# Mutating an antibody Fv against pro-hevein

The target was the Barwin domain of pro-hevein from Hevea brasiliensis: GSASNVLATYHLYNSQDHGWDLNAASAYCSTWDANKPYSWRSKYGWTAFCGPVGAHGQSSCGKCLSVTNTGTGAKTTVRIVDQCSNGGLDLDVNVFRQLDTDGKGYERGHITVNYQFVDCGD

The starting Fv, numbered sequentially along each chain: VH: QVQLVQSGAEVKKPGASVKVSCKASGYDLDLSVFHWVRQAPGQGLEWMGRIFVNLDDTKYAPRLQDRVTMTRDTSTSTVYMELSSLRSEDTAVYYCARKGMSMKDLGMYWGQGTTVTVSS VL: DVVMTQSPLSLPVTLGQPASISCKSSQSLVDSSGVDDLNWFQQRPGQSPRRLIYEGSNRDSGVPDRFSGSGSGTDFTLKISRVEAEDVGVYYCMQTHLYPYTFGQGTRLEIK

A model of the two together, with the target as the first chain:
Amino acid sequence: GSASNVLATYHLYNSQDHGWDLNAASAYCSTWDANKPYSWRSKYGWTAFCGPVGAHGQSSCGKCLSVTNTGTGAKTTVRIVDQCSNGGLDLDVNVFRQLDTDGKGYERGHITVNYQFVDCGD
Amino acid sequence: QVQLVQSGAEVKKPGASVKVSCKASGYDLDLSVFHWVRQAPGQGLEWMGRIFVNLDDTKYAPRLQDRVTMTRDTSTSTVYMELSSLRSEDTAVYYCARKGMSMKDLGMYWGQGTTVTVSS
Amino acid sequence: DVVMTQSPLSLPVTLGQPASISCKSSQSLVDSSGVDDLNWFQQRPGQSPRRLIYEGSNRDSGVPDRFSGSGSGTDFTLKISRVEAEDVGVYYCMQTHLYPYTFGQGTRLEIK
């Protein structure tokens, strides 16, 4: 599934700085995914998911999204590790800044993205 | 809710420096940007610069960049603006303003203002 | 610098009547996400400024619904549907699109 013109905010997961530890992040999906291998947990940047297309909650934990900033065209793949309530995505701040190549989204608190569920390749 | 309390009024001579503090209280202040804005007597608002709390990044108005320094002390939730080589035209009320950078808190709050008078 | 031009600079209004304030920028304020980087502030006599509108049209929390923002690109409008005595003050638009951030000259709203 895919969705266009979706709100994306950011969260201070700082996943790399915390060793990609889902329990330390208090992420919703940690209940089921905390003991996944390091290679799985660190393969992609993290996001919370509450978008208009796709199941919310446990059934989306661990799934991957291809995320494109509609304004800049910057794109990356992320893994769902958490839930949110903004109606879109809540990206780890490092992923967000990677997509926010003009810096305006960081100060504003949000960007507009398209996303598509994709195979994580694992 | 966020509250900002600024340091008290200052009277300075030309050539001196002034450092104004802005102490913030409230929740989730880590995702904040602080702006400094001044207003000369009877005049409009002039943006001086901004500082992020959780990223060591400042931006100053070019007219002031050689004379202004903005710093933060996260342990006391206080931001500072220092203006050096003061001139009479720097006489103004100096405001700090905090804007949240999280969708849970996008609110903008202003300090009460600090009057700085520069006279010879 | 982006120049922000407000009109009128002085706006006498009868209580209960609508008021409209124009703000024009010297260049488009639409950022890469399609957001208008335009804000409106109110400064009541003797008080600090207060944000009313952000991103062109979004009302800040606690701002009465009689205030609305509209427009995009270079032309923006703040409207007050029914002016009340507490609305006396100076209104500023401010762009946050390009550094340095800049304000309009201000519009003084008074009750006649």
């Amino acid at each position: 599934g895919s969705a266009s013109n979706v709100l994306a905010t950011y969260h201070l997961y700082n996943s790399q700085d915390h060793g990609w530890d889902l329990n330390a992040a208090s992420a919703y999906c940690s209940t089921w995914d905390a003991n996944k291998p390091y290679s799985w947990r660190s393969k992609y940047g993290w996001t919370a998911f509450c978008g208009p297309v796709g199941a919310h909650g446990q059934s989306s934990c661990g799934k991957c999204l291809s995320v494109t900033n509609t304004g800049t065209g910057a794109k990356t793949t992320v893994r769902i590790v958490d839930q949110c309530s903004n109606g879109g995505l809540d990206l780890d701040v490092n992923v967000f800044r990677q997509l926010d190549t003009d810096g305006k989204g960081y100060e504003r608190g949000h960007i507009t993205v398209n996303y598509q569920f994709v195979d994580c390749g694992d | 809710q966020v509250q900002l309390v600024q340091s008290g009024a200052e009277v300075k001579k030309p050539g001196a420096s002034v450092k104004v503090s802005c102490k913030a209280s409230g929740y989730d202040l880590d995702l904040s940007v602080f702006h400094w804005v001044r207003q000369a007597p009877g005049q409009g608002l002039e943006w001086m610069g901004r500082i992020f709390v959780n990223l060591d990044d400042t931006k100053y108005a070019p007219r002031l960049q050689d004379r202004v320094t903005m710093t933060r002390d996260t342990s006391t939730s206080t931001v500072y603006m220092e203006l050096s080589s003061l001139r009479s035209e720097d006489t103004a009320v100096y405001y700090c303003a905090r804007k949240g950078m999280s969708m849970k808190d996008l609110g903008m709050y202003w300090g009460q203002g600090t009057t700085v008078t520069v006279s010879s | 610098d982006v120049v922000m031009t407000q009109s009128p600079l002085s706006l006498p209004v009868t209580l209960g009547q609508p008021a409209s304030i124009s703000c024009k920028s010297s260049q488009s304020l639409v950022d890469s996400s399609g957001v208008d980087d335009l804000n409106w502030f109110q400064q009541r006599p003797g008080q600090s400024p207060r944000r009313l509108i952000y991103e062109g049209s979004n009302r800040d929390s606690g701002v009465p619904d009689r205030f609305s923002g509209s427009g995009s690109g270079t032309d923006f409008t703040l409207k007050i549907s029914r002016v009340e005595a507490e609305d006396v003050g100076v209104y500023y638009c401010m762009q946050t699109h390009l550094y340095p951030y800049t304000f309009g000259q201000g519009t003084r709203l008074e009750i006649k």

All structures and binding effects described here were predicted by computation, not measured in a laboratory.

## Light-chain S to Q at position 33

Light-chain S33 hydrogen-bonded to target R108. The Q variant was predicted to be a stronger binder than the starting design and was kept. Q33 retained that bond, added others to target N69, T70 and the T112 backbone, and rested against I111 and T112. Its longer side chain probably reached polar partners that serine could not.

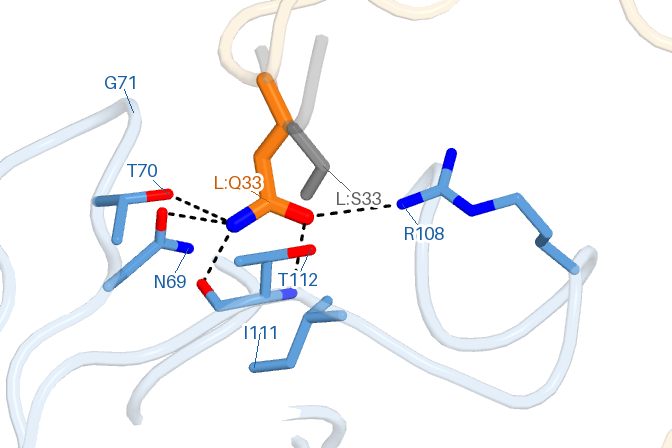
Light-chain S (gray) to Q (orange) at position 33, with target N69, T70, R108, I111 and T112 in blue. In every panel, a dashed line is a polar contact in that particular model; only those that persist from model to model count as bonds in the text.

## Light-chain E to Q at position 55

Light-chain E55 lay against target R108. The modeled complex suggested that Q tightened binding slightly, making this the best design so far. Q55 only grazed R108, while heavy-chain L106 settled against that arginine and heavy-chain M101 regained contacts with target Y10 and Y106. The small gain may have come from these shifts.

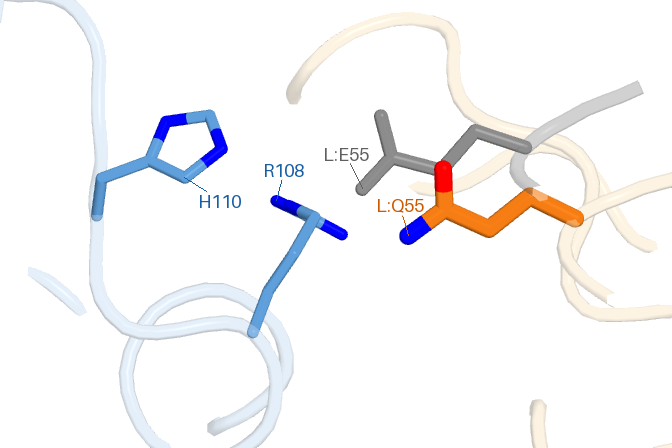
Light-chain E to Q at position 55, with target R108 and H110.

## Light-chain D to K at position 37

Light-chain D37 made faint contact with target K104. With K in its place, the complex was expected to form far less readily, so D stayed. No reliable binding arrangement emerged, but a positive charge near target K104 and R108 would plausibly be repelled.

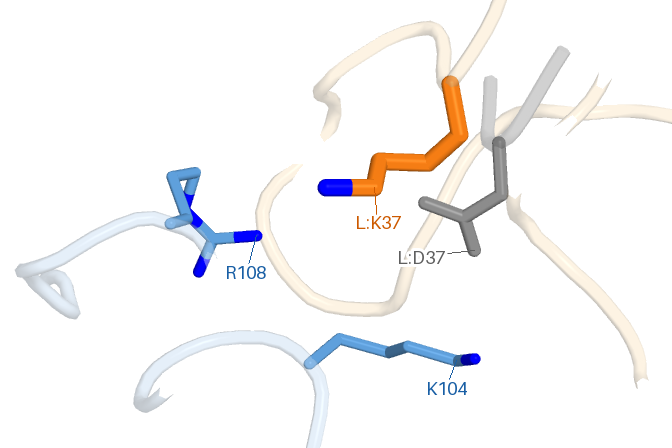
Light-chain D to K at position 37, with target K104 and R108.

## Heavy-chain L to V at position 55 and M to H at position 103

Heavy-chain L55 leaned on target R97 and Y106, and heavy-chain M103 on target L7 and H110. This candidate was predicted to be about as able to bind as the best design so far and was set aside. V55 largely withdrew from its partners, while H103 met target T9 and hydrogen-bonded to H110. A loss and a gain may have canceled.

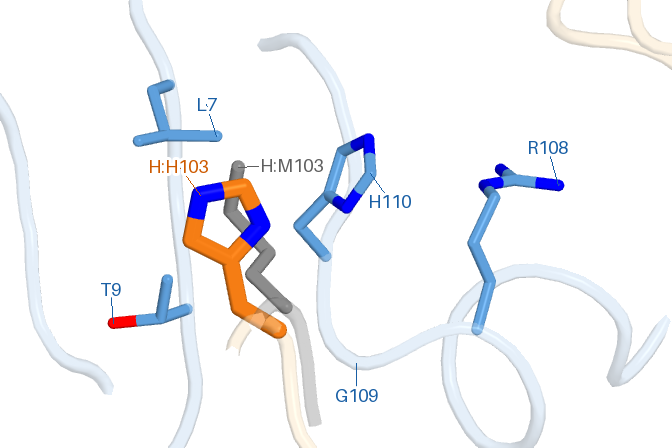
Heavy-chain M to H at position 103, with target L7, T9 and H110.

## Heavy-chain M to G at position 101

Heavy-chain M101 pressed against target Y106 and E107, and its backbone hydrogen-bonded to Y10. Predicted affinity fell sharply with G, which was rejected. The backbone bond survived, but the packing vanished, and heavy-chain M103 lost target H110. Glycine probably left a gap and made the loop more flexible.

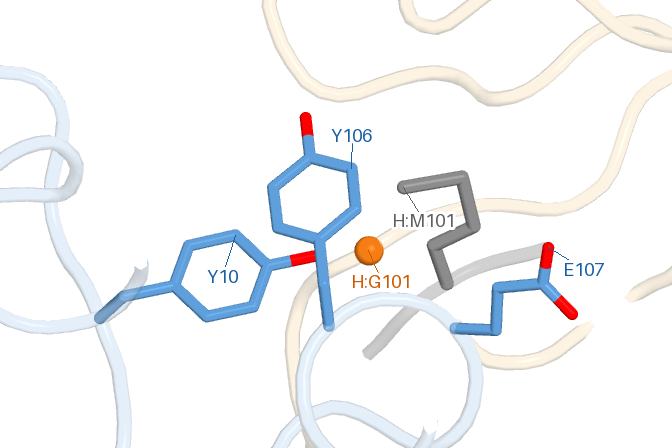
Heavy-chain M to G at position 101, with target Y10, Y106 and E107.

## Heavy-chain N to L at position 54

Heavy-chain N54 sat against target L12. The mutation to L hurt modeled binding and was dropped. L54 only brushed target L12, V93 and Y106, and heavy-chain L55 lost its contact with Y106. Leucine apparently fitted poorly despite the hydrophobic surroundings.

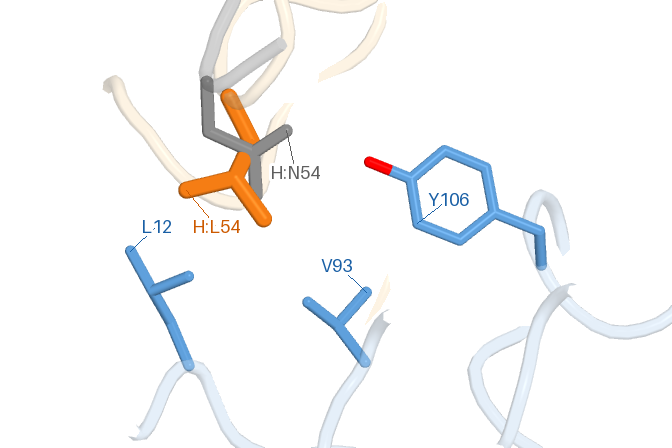
Heavy-chain N to L at position 54, with target L12, V93 and Y106.

## Heavy-chain V to F at position 33 and light-chain Q to E at position 55

Heavy-chain V33 had no consistent target contact, and light-chain Q55 scarcely reached target R108. The double variant was computed to be a stronger binder and became the best design so far. F33 packed against target Y106 and E107, the restored E55 formed a salt bridge with R108, and heavy-chain R50 formed another with E107. Aromatic packing and charge pairing may both have contributed, since neither mutation was tried alone on this background.

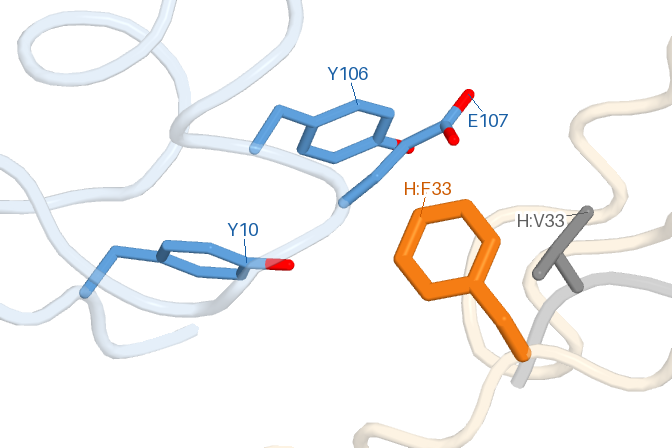
Heavy-chain V to F at position 33, with target Y10, Y106 and E107.

## Heavy-chain M to S at position 101

Heavy-chain M101 now packed only against target E107. The model suggested that S left binding about unchanged, and M was retained. S101 hydrogen-bonded to target Y10. Serine may have been tolerated where glycine was not because it restrains the backbone more, or because heavy-chain F33 now covered target Y106 and E107.

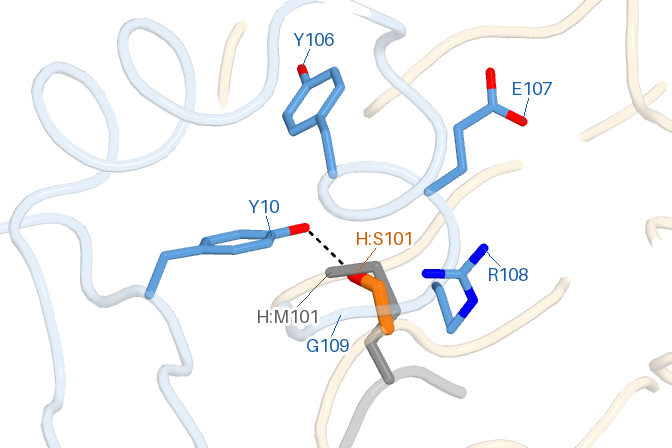
Heavy-chain M to S at position 101, with target Y10, Y106 and E107.

## Light-chain Y to W at position 101

Light-chain Y101 hydrogen-bonded to target K104 and E107. With W, the complex was expected to form about as readily, and Y stayed. W101 gave up both bonds but lay against E107, so its larger ring perhaps made up the difference.

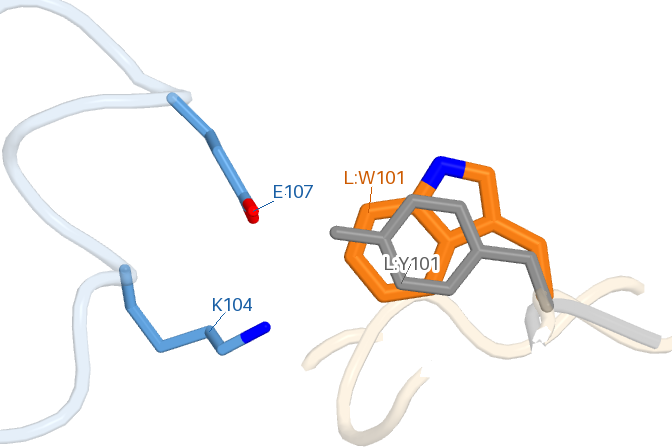
Light-chain Y to W at position 101, with target K104 and E107.

## Heavy-chain F to K at position 33 and light-chain Y to F at position 99

Heavy-chain F33 covered target Y106 and E107, and light-chain Y99 hydrogen-bonded to E107. The pair was predicted to leave the Fv about as able to bind and was not adopted. K33 formed a salt bridge with E107 and a hydrogen bond to its backbone, while F99 packed against the same residue. The two positions traded polar and packing roles, possibly to offsetting effect.

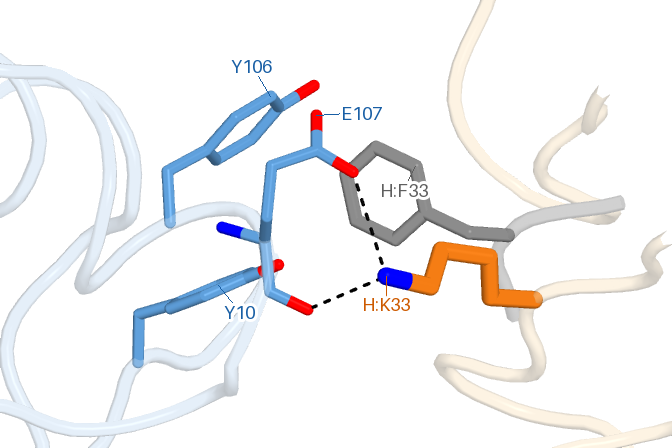
Heavy-chain F to K at position 33, with target Y10, Y106 and E107.

## Heavy-chain F to Y at position 52

Heavy-chain F52 rested on target Y10 and Y106. Computed affinity went down with Y, so F remained. Y52 kept both partners, leaving the loss without a clear explanation, though burying an unpaired hydroxyl can be costly.

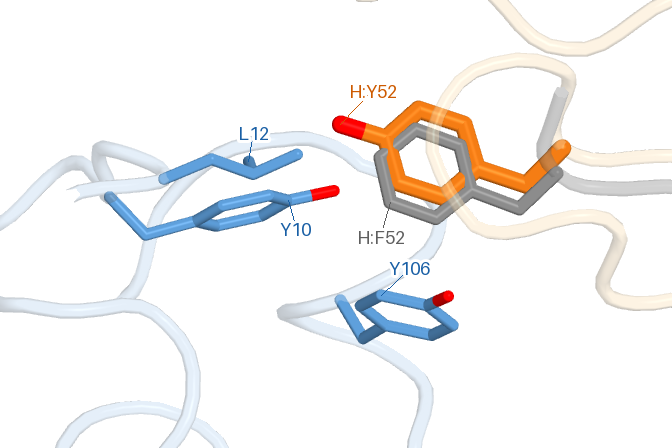
Heavy-chain F to Y at position 52, with target Y10, L12 and Y106.

## Light-chain D to L at position 37

Light-chain D37 now touched target K104 and formed a salt bridge with R108. The mutation to L hurt predicted binding and was discarded. L37 kept the K104 contact but lost the bridge. Together with the lysine candidate, this suggested that negative charge mattered here.

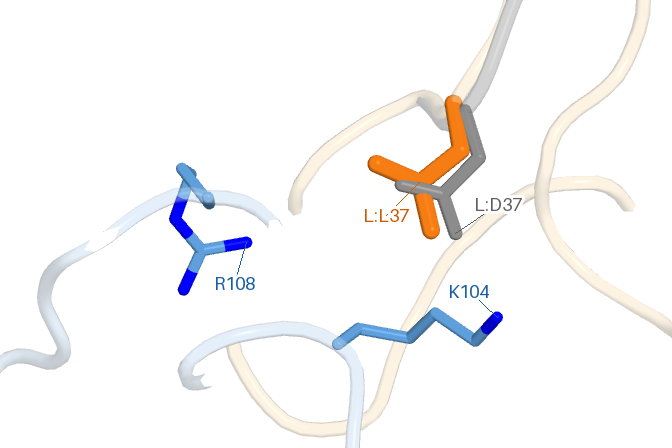
Light-chain D to L at position 37, with target K104 and R108.

## Light-chain T to Q at position 96 and Y to H at position 101

The backbone of light-chain T96 hydrogen-bonded to target K104, and light-chain Y101 bonded to K104 and E107. This candidate was modeled as a weaker binder than the best design so far and was dropped. Both new residues made only marginal contact, and heavy-chain R50 lost its salt bridge with target E107. Disruption of this polar network was the likely cause, though neither mutation could be singled out.

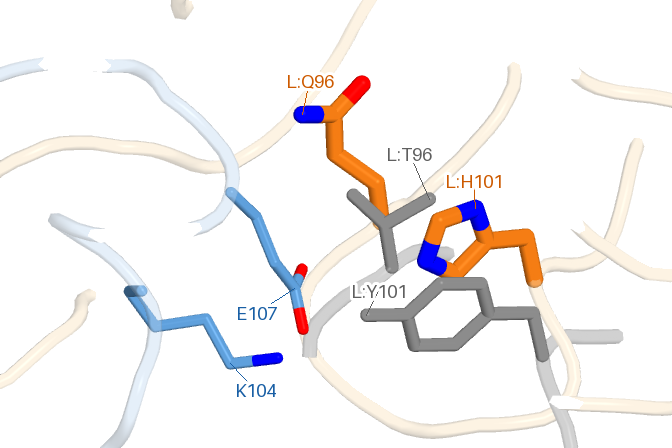
Light-chain T to Q at position 96 and Y to H at position 101, with target K104 and E107.

## Heavy-chain L to Y at position 55 and M to L at position 101

Heavy-chain L55 contacted target L12 and V93, and heavy-chain M101 contacted E107. The modeled complex suggested little change in binding, and neither mutation was kept. Y55 hydrogen-bonded to target Y106, and L101 shifted onto target R108 and G109, apparently exchanging contacts of similar value.

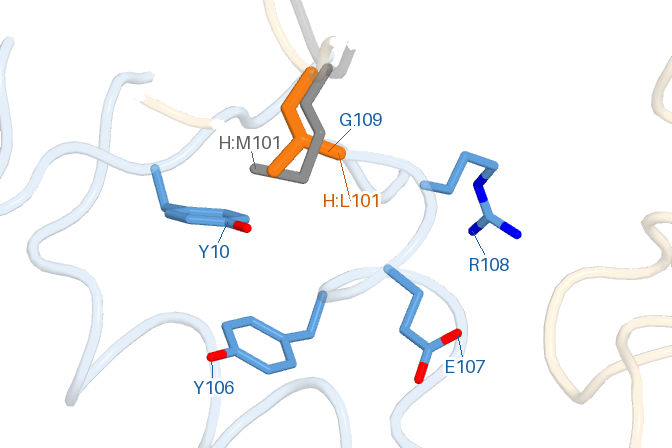
Heavy-chain M to L at position 101, with target E107, R108 and G109.

## Light-chain V to W at position 35

Light-chain V35 lay against target R108. With W, the complex was expected to form less readily, so V stayed. W35 still met R108, but light-chain Y101 lost its hydrogen bond to target K104. The bulky ring may have displaced its neighbors, although the contacts did not settle this.

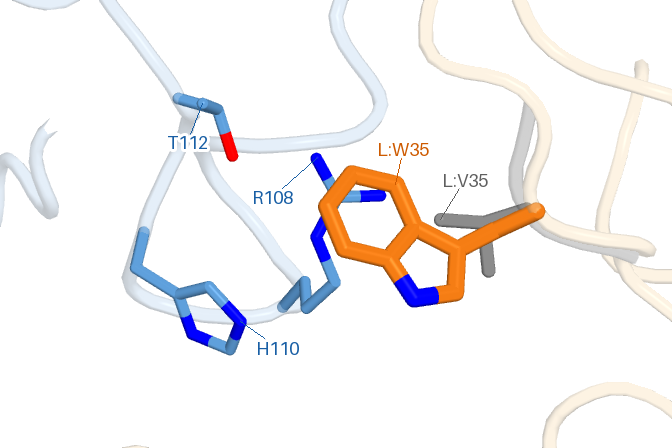
Light-chain V to W at position 35, with target R108, H110 and T112.

## The final design and what the target favored

The best design overall: VH: QVQLVQSGAEVKKPGASVKVSCKASGYDLDLSFFHWVRQAPGQGLEWMGRIFVNLDDTKYAPRLQDRVTMTRDTSTSTVYMELSSLRSEDTAVYYCARKGMSMKDLGMYWGQGTTVTVSS VL: DVVMTQSPLSLPVTLGQPASISCKSSQSLVDSQGVDDLNWFQQRPGQSPRRLIYEGSNRDSGVPDRFSGSGSGTDFTLKISRVEAEDVGVYYCMQTHLYPYTFGQGTRLEIK

It carried light-chain S to Q at position 33 and heavy-chain V to F at position 33, with light-chain position 55 back at E. It was predicted to bind far more strongly than the starting Fv.

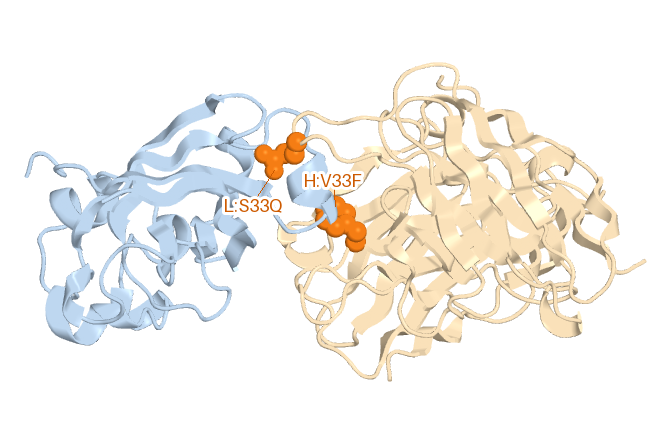
The final complex, with the target pale blue, the binder pale orange and side chains that differ from the start as orange spheres.

The predictions favored a binder built around target K104, Y106, E107 and R108. On the light chain, that meant an acidic residue at position 37 facing R108, a long polar side chain at 33, compact valine at 35, and close contact with K104 or E107 from positions 96 and 101. Evidence for charge at light-chain position 55 was mixed.

On the heavy chain, they favored phenylalanine at 52, asparagine at 54 and a side chain at 33 long enough to reach target E107. Heavy-chain positions 55 and 103 tolerated substitution in paired mutations, and 101 accepted serine once F33 was present.

The models argued against a positive or hydrophobic residue at light-chain 37, tryptophan at light-chain 35, glycine at heavy-chain 101, tyrosine at heavy-chain 52 and leucine at heavy-chain 54.